A tryptophan, the only one in the target chain, sits among lysines and arginines in a largely helical site on an RNA polymerase sigma-70 region 4 domain-containing protein from Fusobacterium. The binder, an 82-residue minibinder, faces this site with four β-strands.

Target sequence: MTKKEYLKKGYRINLEIETKKEVLEELKSNLDGLQAIKLSENVQGGPIKDDSEVVNKMNKIIEMEKDLNELCNFQIKLSGAIDKLENTNERAVLRLRYILNQTWEEIAEKMGYSLRQVTRIHGEALKSFKLCP

Starting binder sequence: SDRYMLFEYEVYDENGTYYSLDLVYDKETQNLVIGVFSEKDGEKEVYILDVLYDPETGEAIYEAPEEIKPHVEEAIKQMFAQ

In silico complex, binder last:
């Protein structure tokens, strides 16, 4: 796996983490509401609904939490690998590009460099970057 | 902004050398900046190319080591393909 292939795995991972967190919160909220309905039905003496719906949602939540944890662990590893670069500009270019999903133009504007300078710094950052297990 | 075109190109050539090219084209000046990273057997090189490119003629004027020219030309071709 090349350095760029590894870095590119992080390119949209923060968006995926953020969106999974939102979906997970909705599933947990729906589960709480479902459990409240089942408790109300039991207290009132009505028919007890099948608990498989609650169990199925709980299993989905557990699976999504596992997936989210794996994504967060990868992002921590990627951020740690970037942090090992000694040059401040190289770290900034890699973070802005591969963690914060910014275009080369946005990076140049933010850092106050030309696009040529950002391109050079990126090449030197690739040279310095070391893959971490 | 509509001023810049961006393109990314990667290849392993027949000699086992990895190339990563990042291309930035300025539509106002017709200047194309290409960052070239190469790696073979742990040996790493970085090249920054300033290419004057005319998309109407397909002409590109630049200086580069001969070994990277085929990759530069393929990247430019793909960047400006429909």

All structures and binding outcomes here come from computational prediction, and none is measured. Each candidate is made from the running best, initially the starting design, and its edits carry forward only if it takes that place.

## Candidate 1: V33->Q and I48->D

Binder V33, on strand 3, rests against target R116 and T119, while I48, on strand 4, meets both of these and R120. Replacing the pair with glutamine and aspartate is expected to reduce affinity. The variant has no reliable pose. Although aspartate complements arginine in charge, this patch may prefer nonpolar contact along the arginine stems.

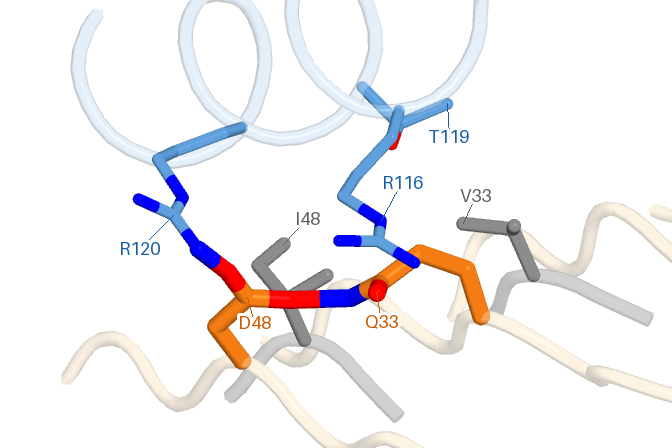
Edits I48->D and V33->Q, with old side chains in gray, new ones in orange, and target R116, T119 and R120 in blue. Dashes in these pictures mark polar contacts in a single prediction; some don't hold up in repeat predictions, and the text doesn't count them.

## Candidate 2: S20->D and D50->S

On strand 2, binder S20 hydrogen-bonds to target K4; on strand 4, D50 lies against target R116 and forms a salt bridge with it. When the two trade identities, predicted affinity decreases. The new contacts are uncertain. Losing the bridge may outweigh any attraction gained near K4, but either edit could be responsible.

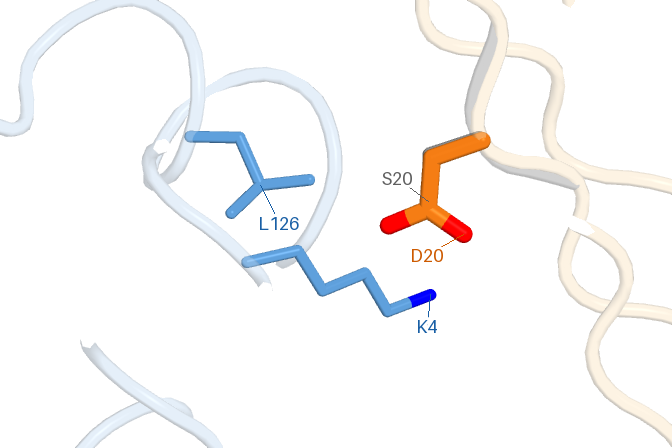
S20->D overlaid on the earlier pose, with target K4 and L126.

## Candidate 3: E10->Q and F37->S

Binder E10, on strand 1, touches target K4 and pairs with the charge of K8. F37, on strand 3, covers target L126 and K127. With glutamine and serine in their places, the candidate is expected to be a weaker binder. It cannot be placed with confidence, plausibly because it gives up both a salt bridge and a broad nonpolar surface.

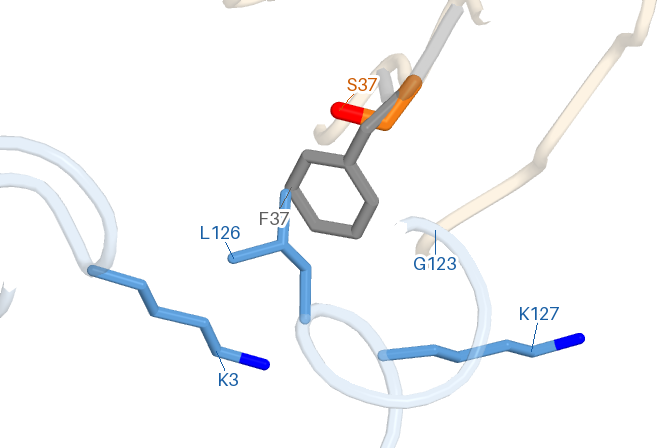
F37->S on the earlier pose, beside target K3, G123, L126 and K127.

## Candidate 4: Y4->V

The binder's Y4, on strand 1, lies against target E105 and L115. Shortening it to valine is expected to reduce affinity. No dependable pose emerges. Valine generally suits a strand, so the likelier problem is reach: it may fall short of the surface that the tyrosine ring covers.

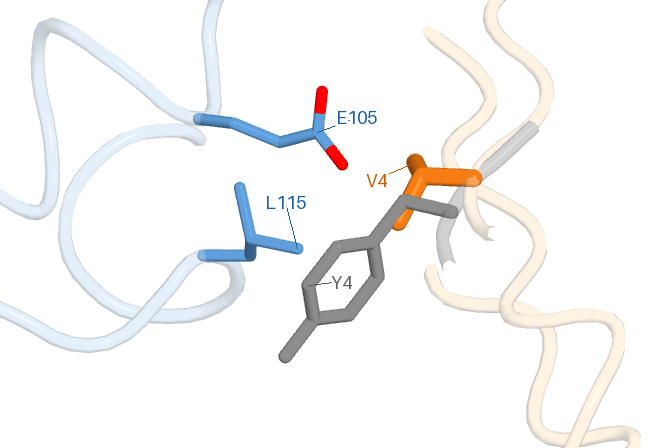
Y4->V with target E105 and L115.

## Candidate 5: E8->Y

Binder E8, also on strand 1, forms a salt bridge with target K8. Predicted affinity decreases with tyrosine here, and the ring's contacts remain unresolved. An aromatic ring can lie along a lysine but offers no negative charge, which suggests that charge pairing matters at this position.

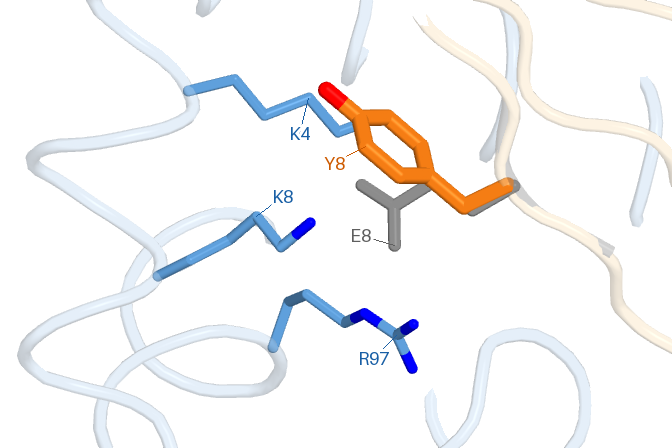
E8->Y superimposed on the earlier pose, near target K4, K8 and R97.

## Candidate 6: E10->Q

This edit from candidate 3 now stands alone, replacing the binder glutamate that touches target K4 and bridges to K8. The result is expected to be a weaker binder. Its pose is uncertain, but the comparison is informative: glutamine keeps nearly the same shape while dropping the charge, so the carboxylate is probably what counts.

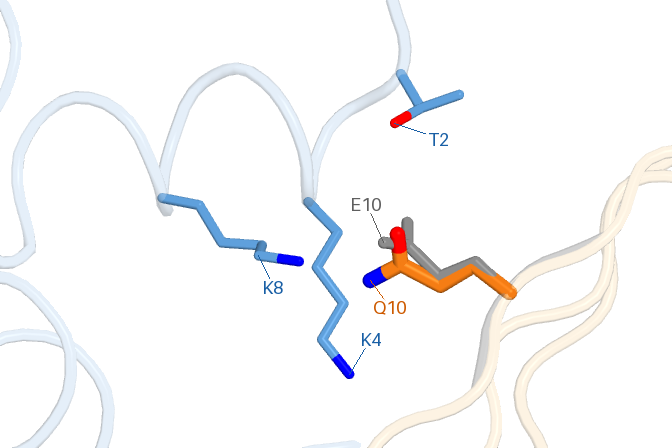
E10->Q laid over the earlier pose, with target T2, K4 and K8.

## Candidate 7: F37->I and I48->V

Two binder residues shrink while staying hydrophobic: F37, which contacts target L126 and K127, and I48, which contacts R116, T119 and R120. Together the edits are expected to reduce affinity. No clear binding arrangement is found. Size and shape may matter as well as hydrophobicity, at one position or both.

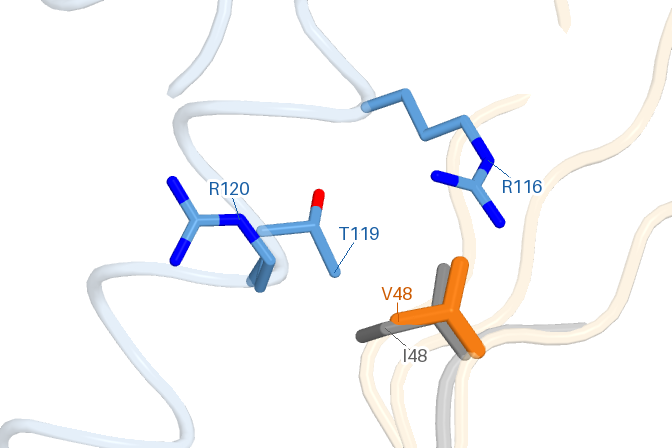
I48->V on the earlier pose, facing target R116, T119 and R120.

## Candidate 8: V33->E

Glutamate replaces the binder valine that sits against target R116 and T119. Predicted affinity decreases, and there is no trustworthy pose in which to look for a new salt bridge. A carboxylate in a packed position must shed water, a cost that a nearby arginine may fail to repay. Similar reasoning could apply to the glutamine in candidate 1.

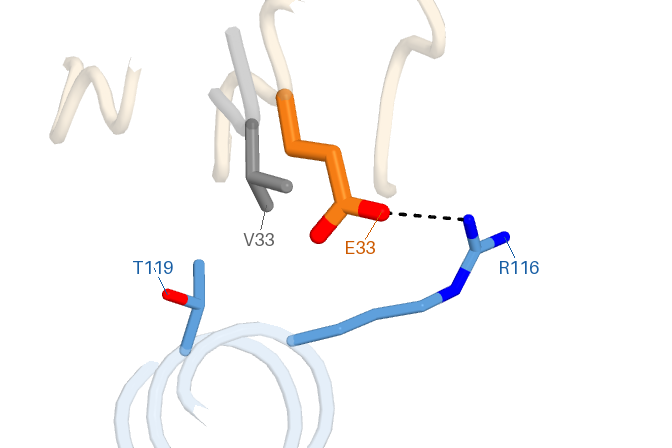
V33->E next to target R116 and T119.

## Candidate 9: S20->N and F37->Y

Binder S20, the hydrogen-bond partner of target K4, grows into asparagine, while F37, against target L126 and K127, gains a hydroxyl. This candidate is expected to be a weaker binder. Its contacts cannot be assigned. Both edits look conservative, but either could add polar atoms where there is little room for them.

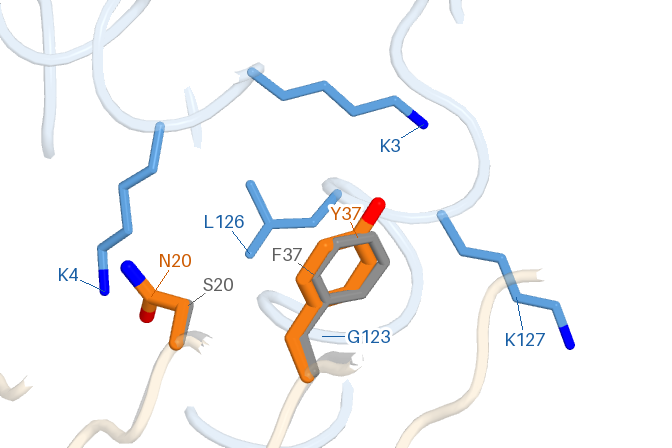
F37->Y and S20->N overlaid on the earlier pose, with target K3, K4, G123, L126 and K127.

## Candidate 10: S20->Y and E39->H

Rings replace binder S20, which bonds to target K4, and E39, a strand 3 residue that only grazes target K3. The pair is expected to reduce affinity, and the pose is unreliable. Tyrosine may crowd the serine's space, and histidine removes a negative charge near the lysines; these effects cannot be separated here.

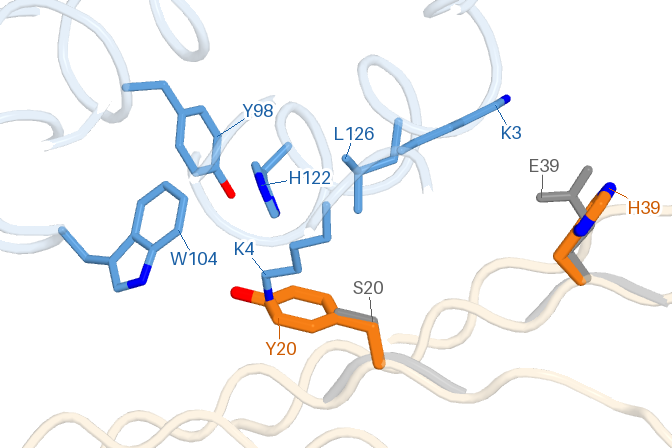
S20->Y and E39->H on the earlier pose, among target K3, K4, Y98, W104, H122 and L126.

## Candidate 11: E39->Y

Only binder E39 changes, a residue in marginal contact with target K3. Predicted affinity decreases, with no convincing placement of the variant. So slight a contact does not explain the result, though longer-range attraction between glutamate and the basic surface may contribute.

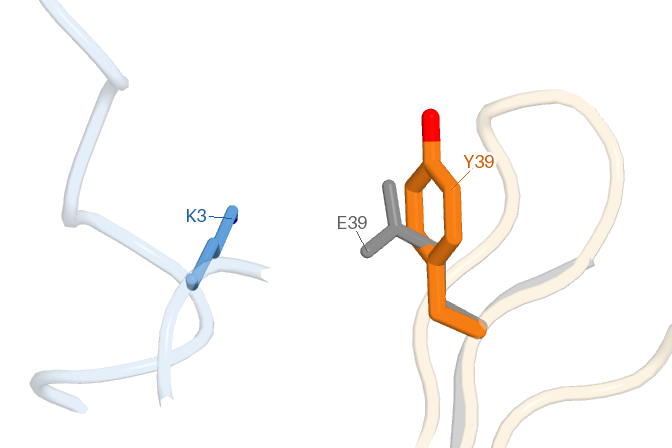
E39->Y superimposed on the earlier pose, near target K3.

## Candidate 12: S1->H and Y18->T

Binder S1, in the terminal loop, hydrogen-bonds to target E105, and Y18, on strand 2, leans on target T2. Substituting histidine and threonine gives what is expected to be a weaker binder. The new interface is undetermined. A disturbed hydrogen bond or the loss of the ring's surface could account for the decline.

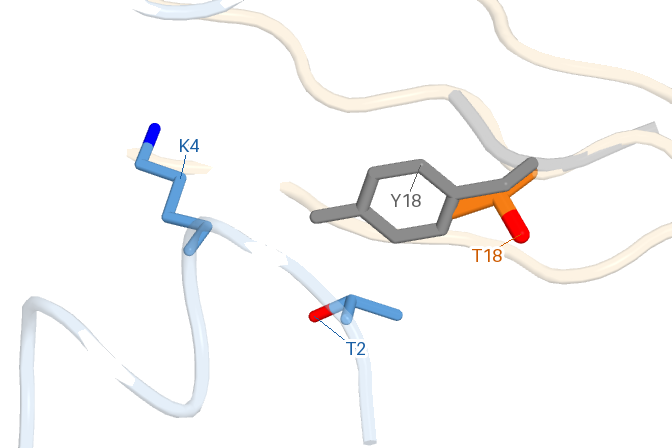
Y18->T laid over the earlier pose, with target T2 and K4.

## Candidate 13: Y12->N and D50->Q

Amides replace binder Y12, which meets target T2 from strand 1, and D50, the salt-bridge partner of target R116. Predicted affinity decreases, so the starting design is still the running best. No firm pose is available. As in candidate 2, the acid at position 50 is lost, which hints at a useful bridge, but neither candidate isolates it.

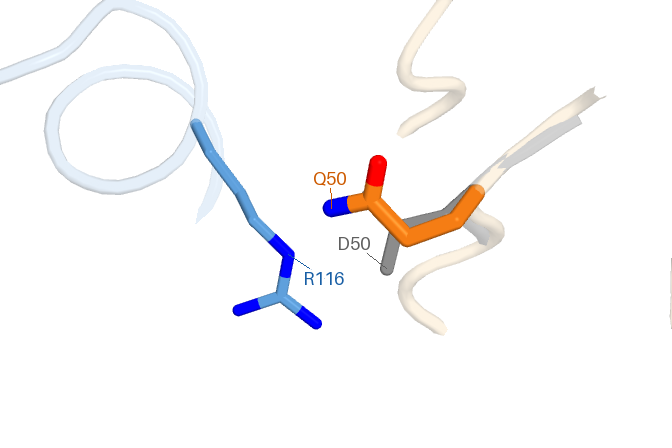
D50->Q on the earlier pose, beside target R116.

## Candidate 14: V24->T

Binder V24, on strand 2, nestles against target W104 and L115. Threonine exchanges one of its methyl groups for a hydroxyl. This edit is expected to enhance affinity greatly, and the candidate becomes the running best.

T24 keeps the contact with L115 but no longer meets W104, which binder D22 now touches. Binder V33 gains target L115 and leaves R116, Y4 leaves L115, and D50 loses its packing against R116. Threonine preserves the branched shape that suits a strand, and its polarity may fit better beside the acidic D22, letting the sheet settle differently. The contact changes alone do not explain the size of the gain.

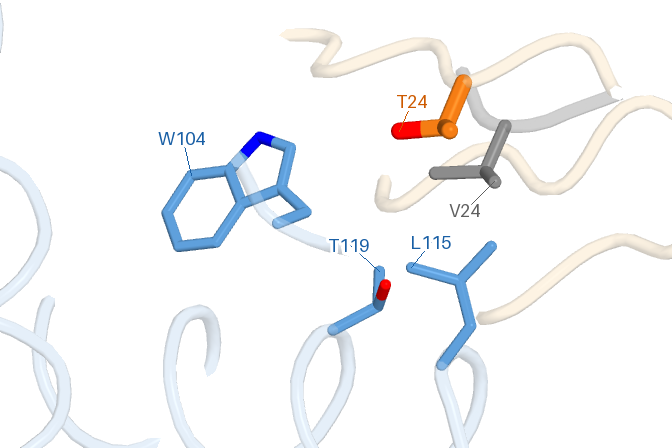
V24->T with target W104, L115 and T119.

## Candidate 15: D22->R and F37->L

With T24 carried forward, binder D22 on strand 2 bridges to target K4 and touches W104, while F37 covers L126 and K127. Changing them to arginine and leucine is expected to reduce affinity sharply. The variant has no credible pose. Arginine probably brings repulsion and crowding near K4, and leucine may cover less of the helix, but their shares of the loss are unknown.

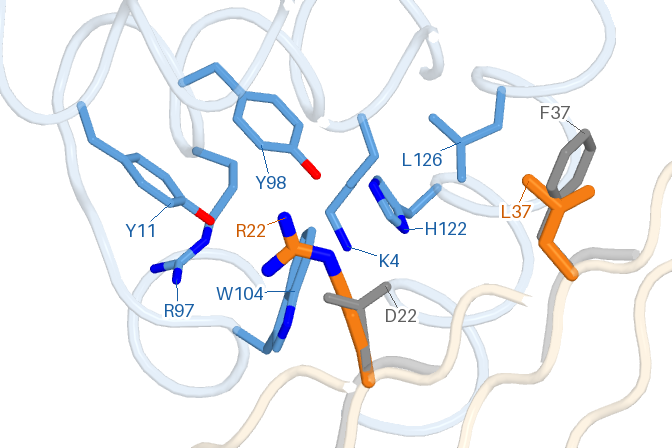
D22->R and F37->L overlaid on the earlier pose, with target residues including K4, R97, W104 and L126.

## Candidate 16: E10->Y and V33->Y

In the running best, binder E10 hydrogen-bonds to target T2, touches K4 and bridges to K8; V33 sits against target L115 and T119. With tyrosine at both positions, the candidate is expected to be a far weaker binder. Neither ring can be located reliably. The first edit removes a charge that candidate 6 suggests is useful, and the second may overfill a small space.

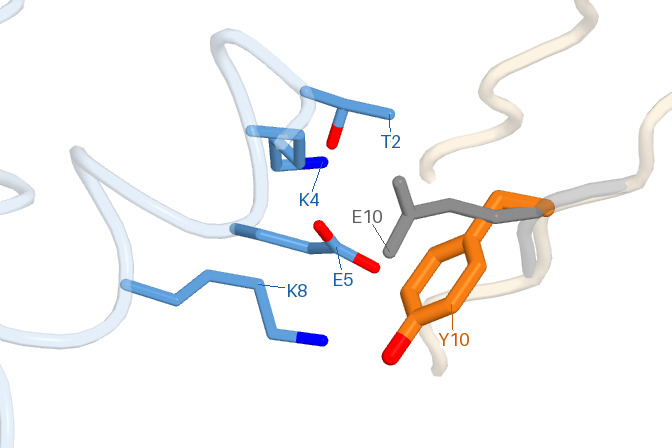
E10->Y on the earlier pose, near target T2, K4, E5 and K8.

## Candidate 17: E10->R

This edit reverses the charge of the binder residue that engages target T2, K4 and K8. Predicted affinity decreases steeply, and the arginine's contacts are unresolved. Repulsion from the lysines is a likely contributor. Glutamine, tyrosine and arginine all lack the carboxylate, the simplest explanation common to the candidates edited here.

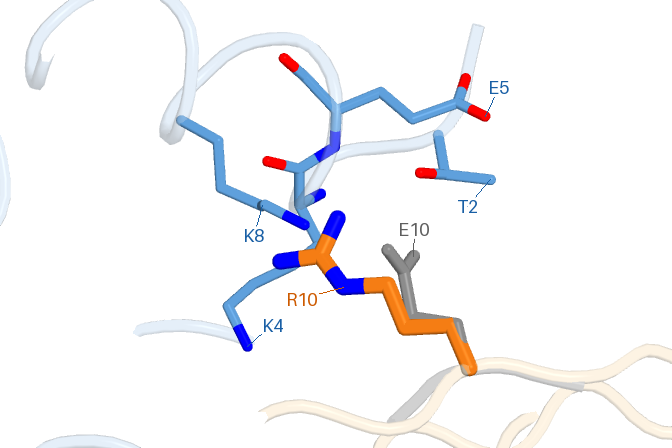
E10->R superimposed on the earlier pose, with target T2, K4, E5 and K8.

## Candidate 18: E8->D and I34->H

Binder E8 now bridges to target K8 and R97, hydrogen-bonds to Y11, and lies against K8 and Y11. I34, on strand 3, merely brushes target T119. Aspartate and histidine in their places are expected to reduce affinity greatly. No secure pose results. The shorter acid may fail to reach its partners, although histidine could also unsettle the binder's own fold.

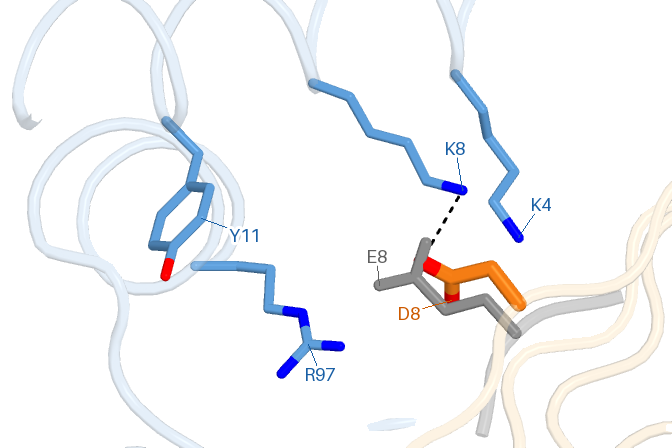
E8->D among target K4, K8, Y11 and R97.

## Candidate 19: L6->E and I34->V

Binder L6, on strand 1, rests on target T103 and W104, and I34 has only its glancing contact with T119. With glutamate and valine, predicted affinity increases, and both edits join T24 in the running best.

E6 retains the contacts with T103 and W104, adding a salt bridge to target R97 and a hydrogen bond to the backbone of W104. V34 still scarcely reaches T119. Glutamate seems the likelier source of the gain, since its stem can pack while its tip finds polar partners, but no candidate separates the two edits.

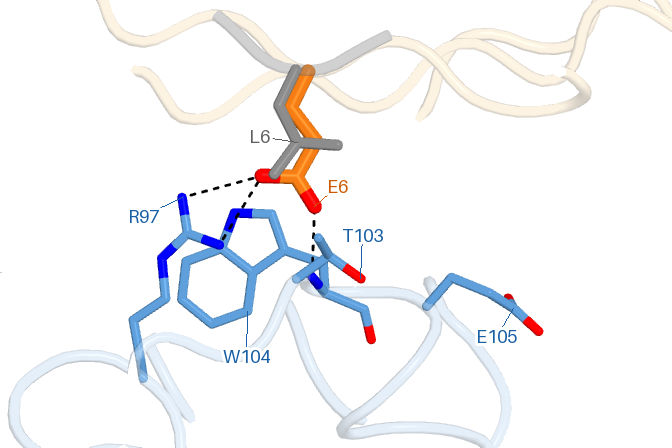
L6->E with target R97, T103, W104 and E105.

## What this target wants from a binder

The overall best is candidate 19, which carries L6->E, V24->T and I34->V. It has a confidently modelled interface and is expected to be a far stronger binder than the starting design.

Final binder sequence: SDRYMEFEYEVYDENGTYYSLDLTYDKETQNLVVGVFSEKDGEKEVYILDVLYDPETGEAIYEAPEEIKPHVEEAIKQMFAQ

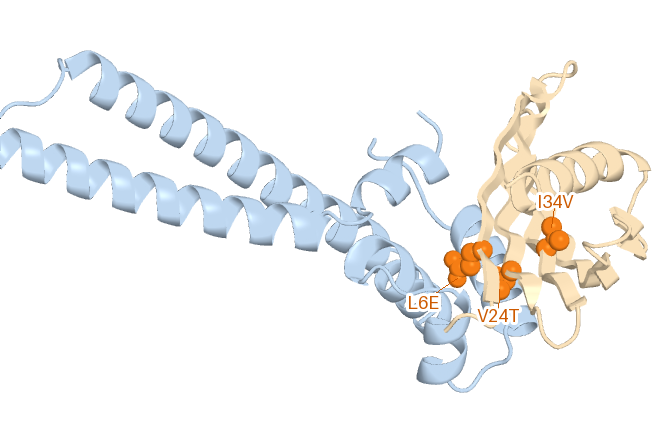
The whole final complex, with the target in pale blue, the binder in pale orange, and the side chains changed by L6->E, V24->T and I34->V as orange spheres.

The predictions favor a row of glutamates along binder strand 1. E6 meets target R97 and the W104 backbone, E8 engages K8, R97 and Y11, and E10 reaches T2, K4 and K8. Single edits support the choices at positions 8 and 10, as well as the peripheral E39. Binder D22 and D50 extend the charge pairing to target K4 and R116, though their value is inferred from contacts and paired edits.

Near the middle of the sheet, the predictions favor compact side chains: threonine over valine at binder position 24 against target L115, valine at 33 against T119, and, less certainly, serine at 20 beside K4. Larger binder residues provide the surrounding packing, with Y4 on target E105 and L115, Y12 and Y18 on T2, F37 on L126 and K127, and I48 on R116, T119 and R120. Of these larger residues, only Y4 is tested alone.

The predictions disfavor neutralizing or reversing the acids, trimming the large packing residues, and putting bulky or charged groups at positions 20 and 33. Even on this basic surface, an added acid appears to help only where it can reach a partner while preserving the packing already there.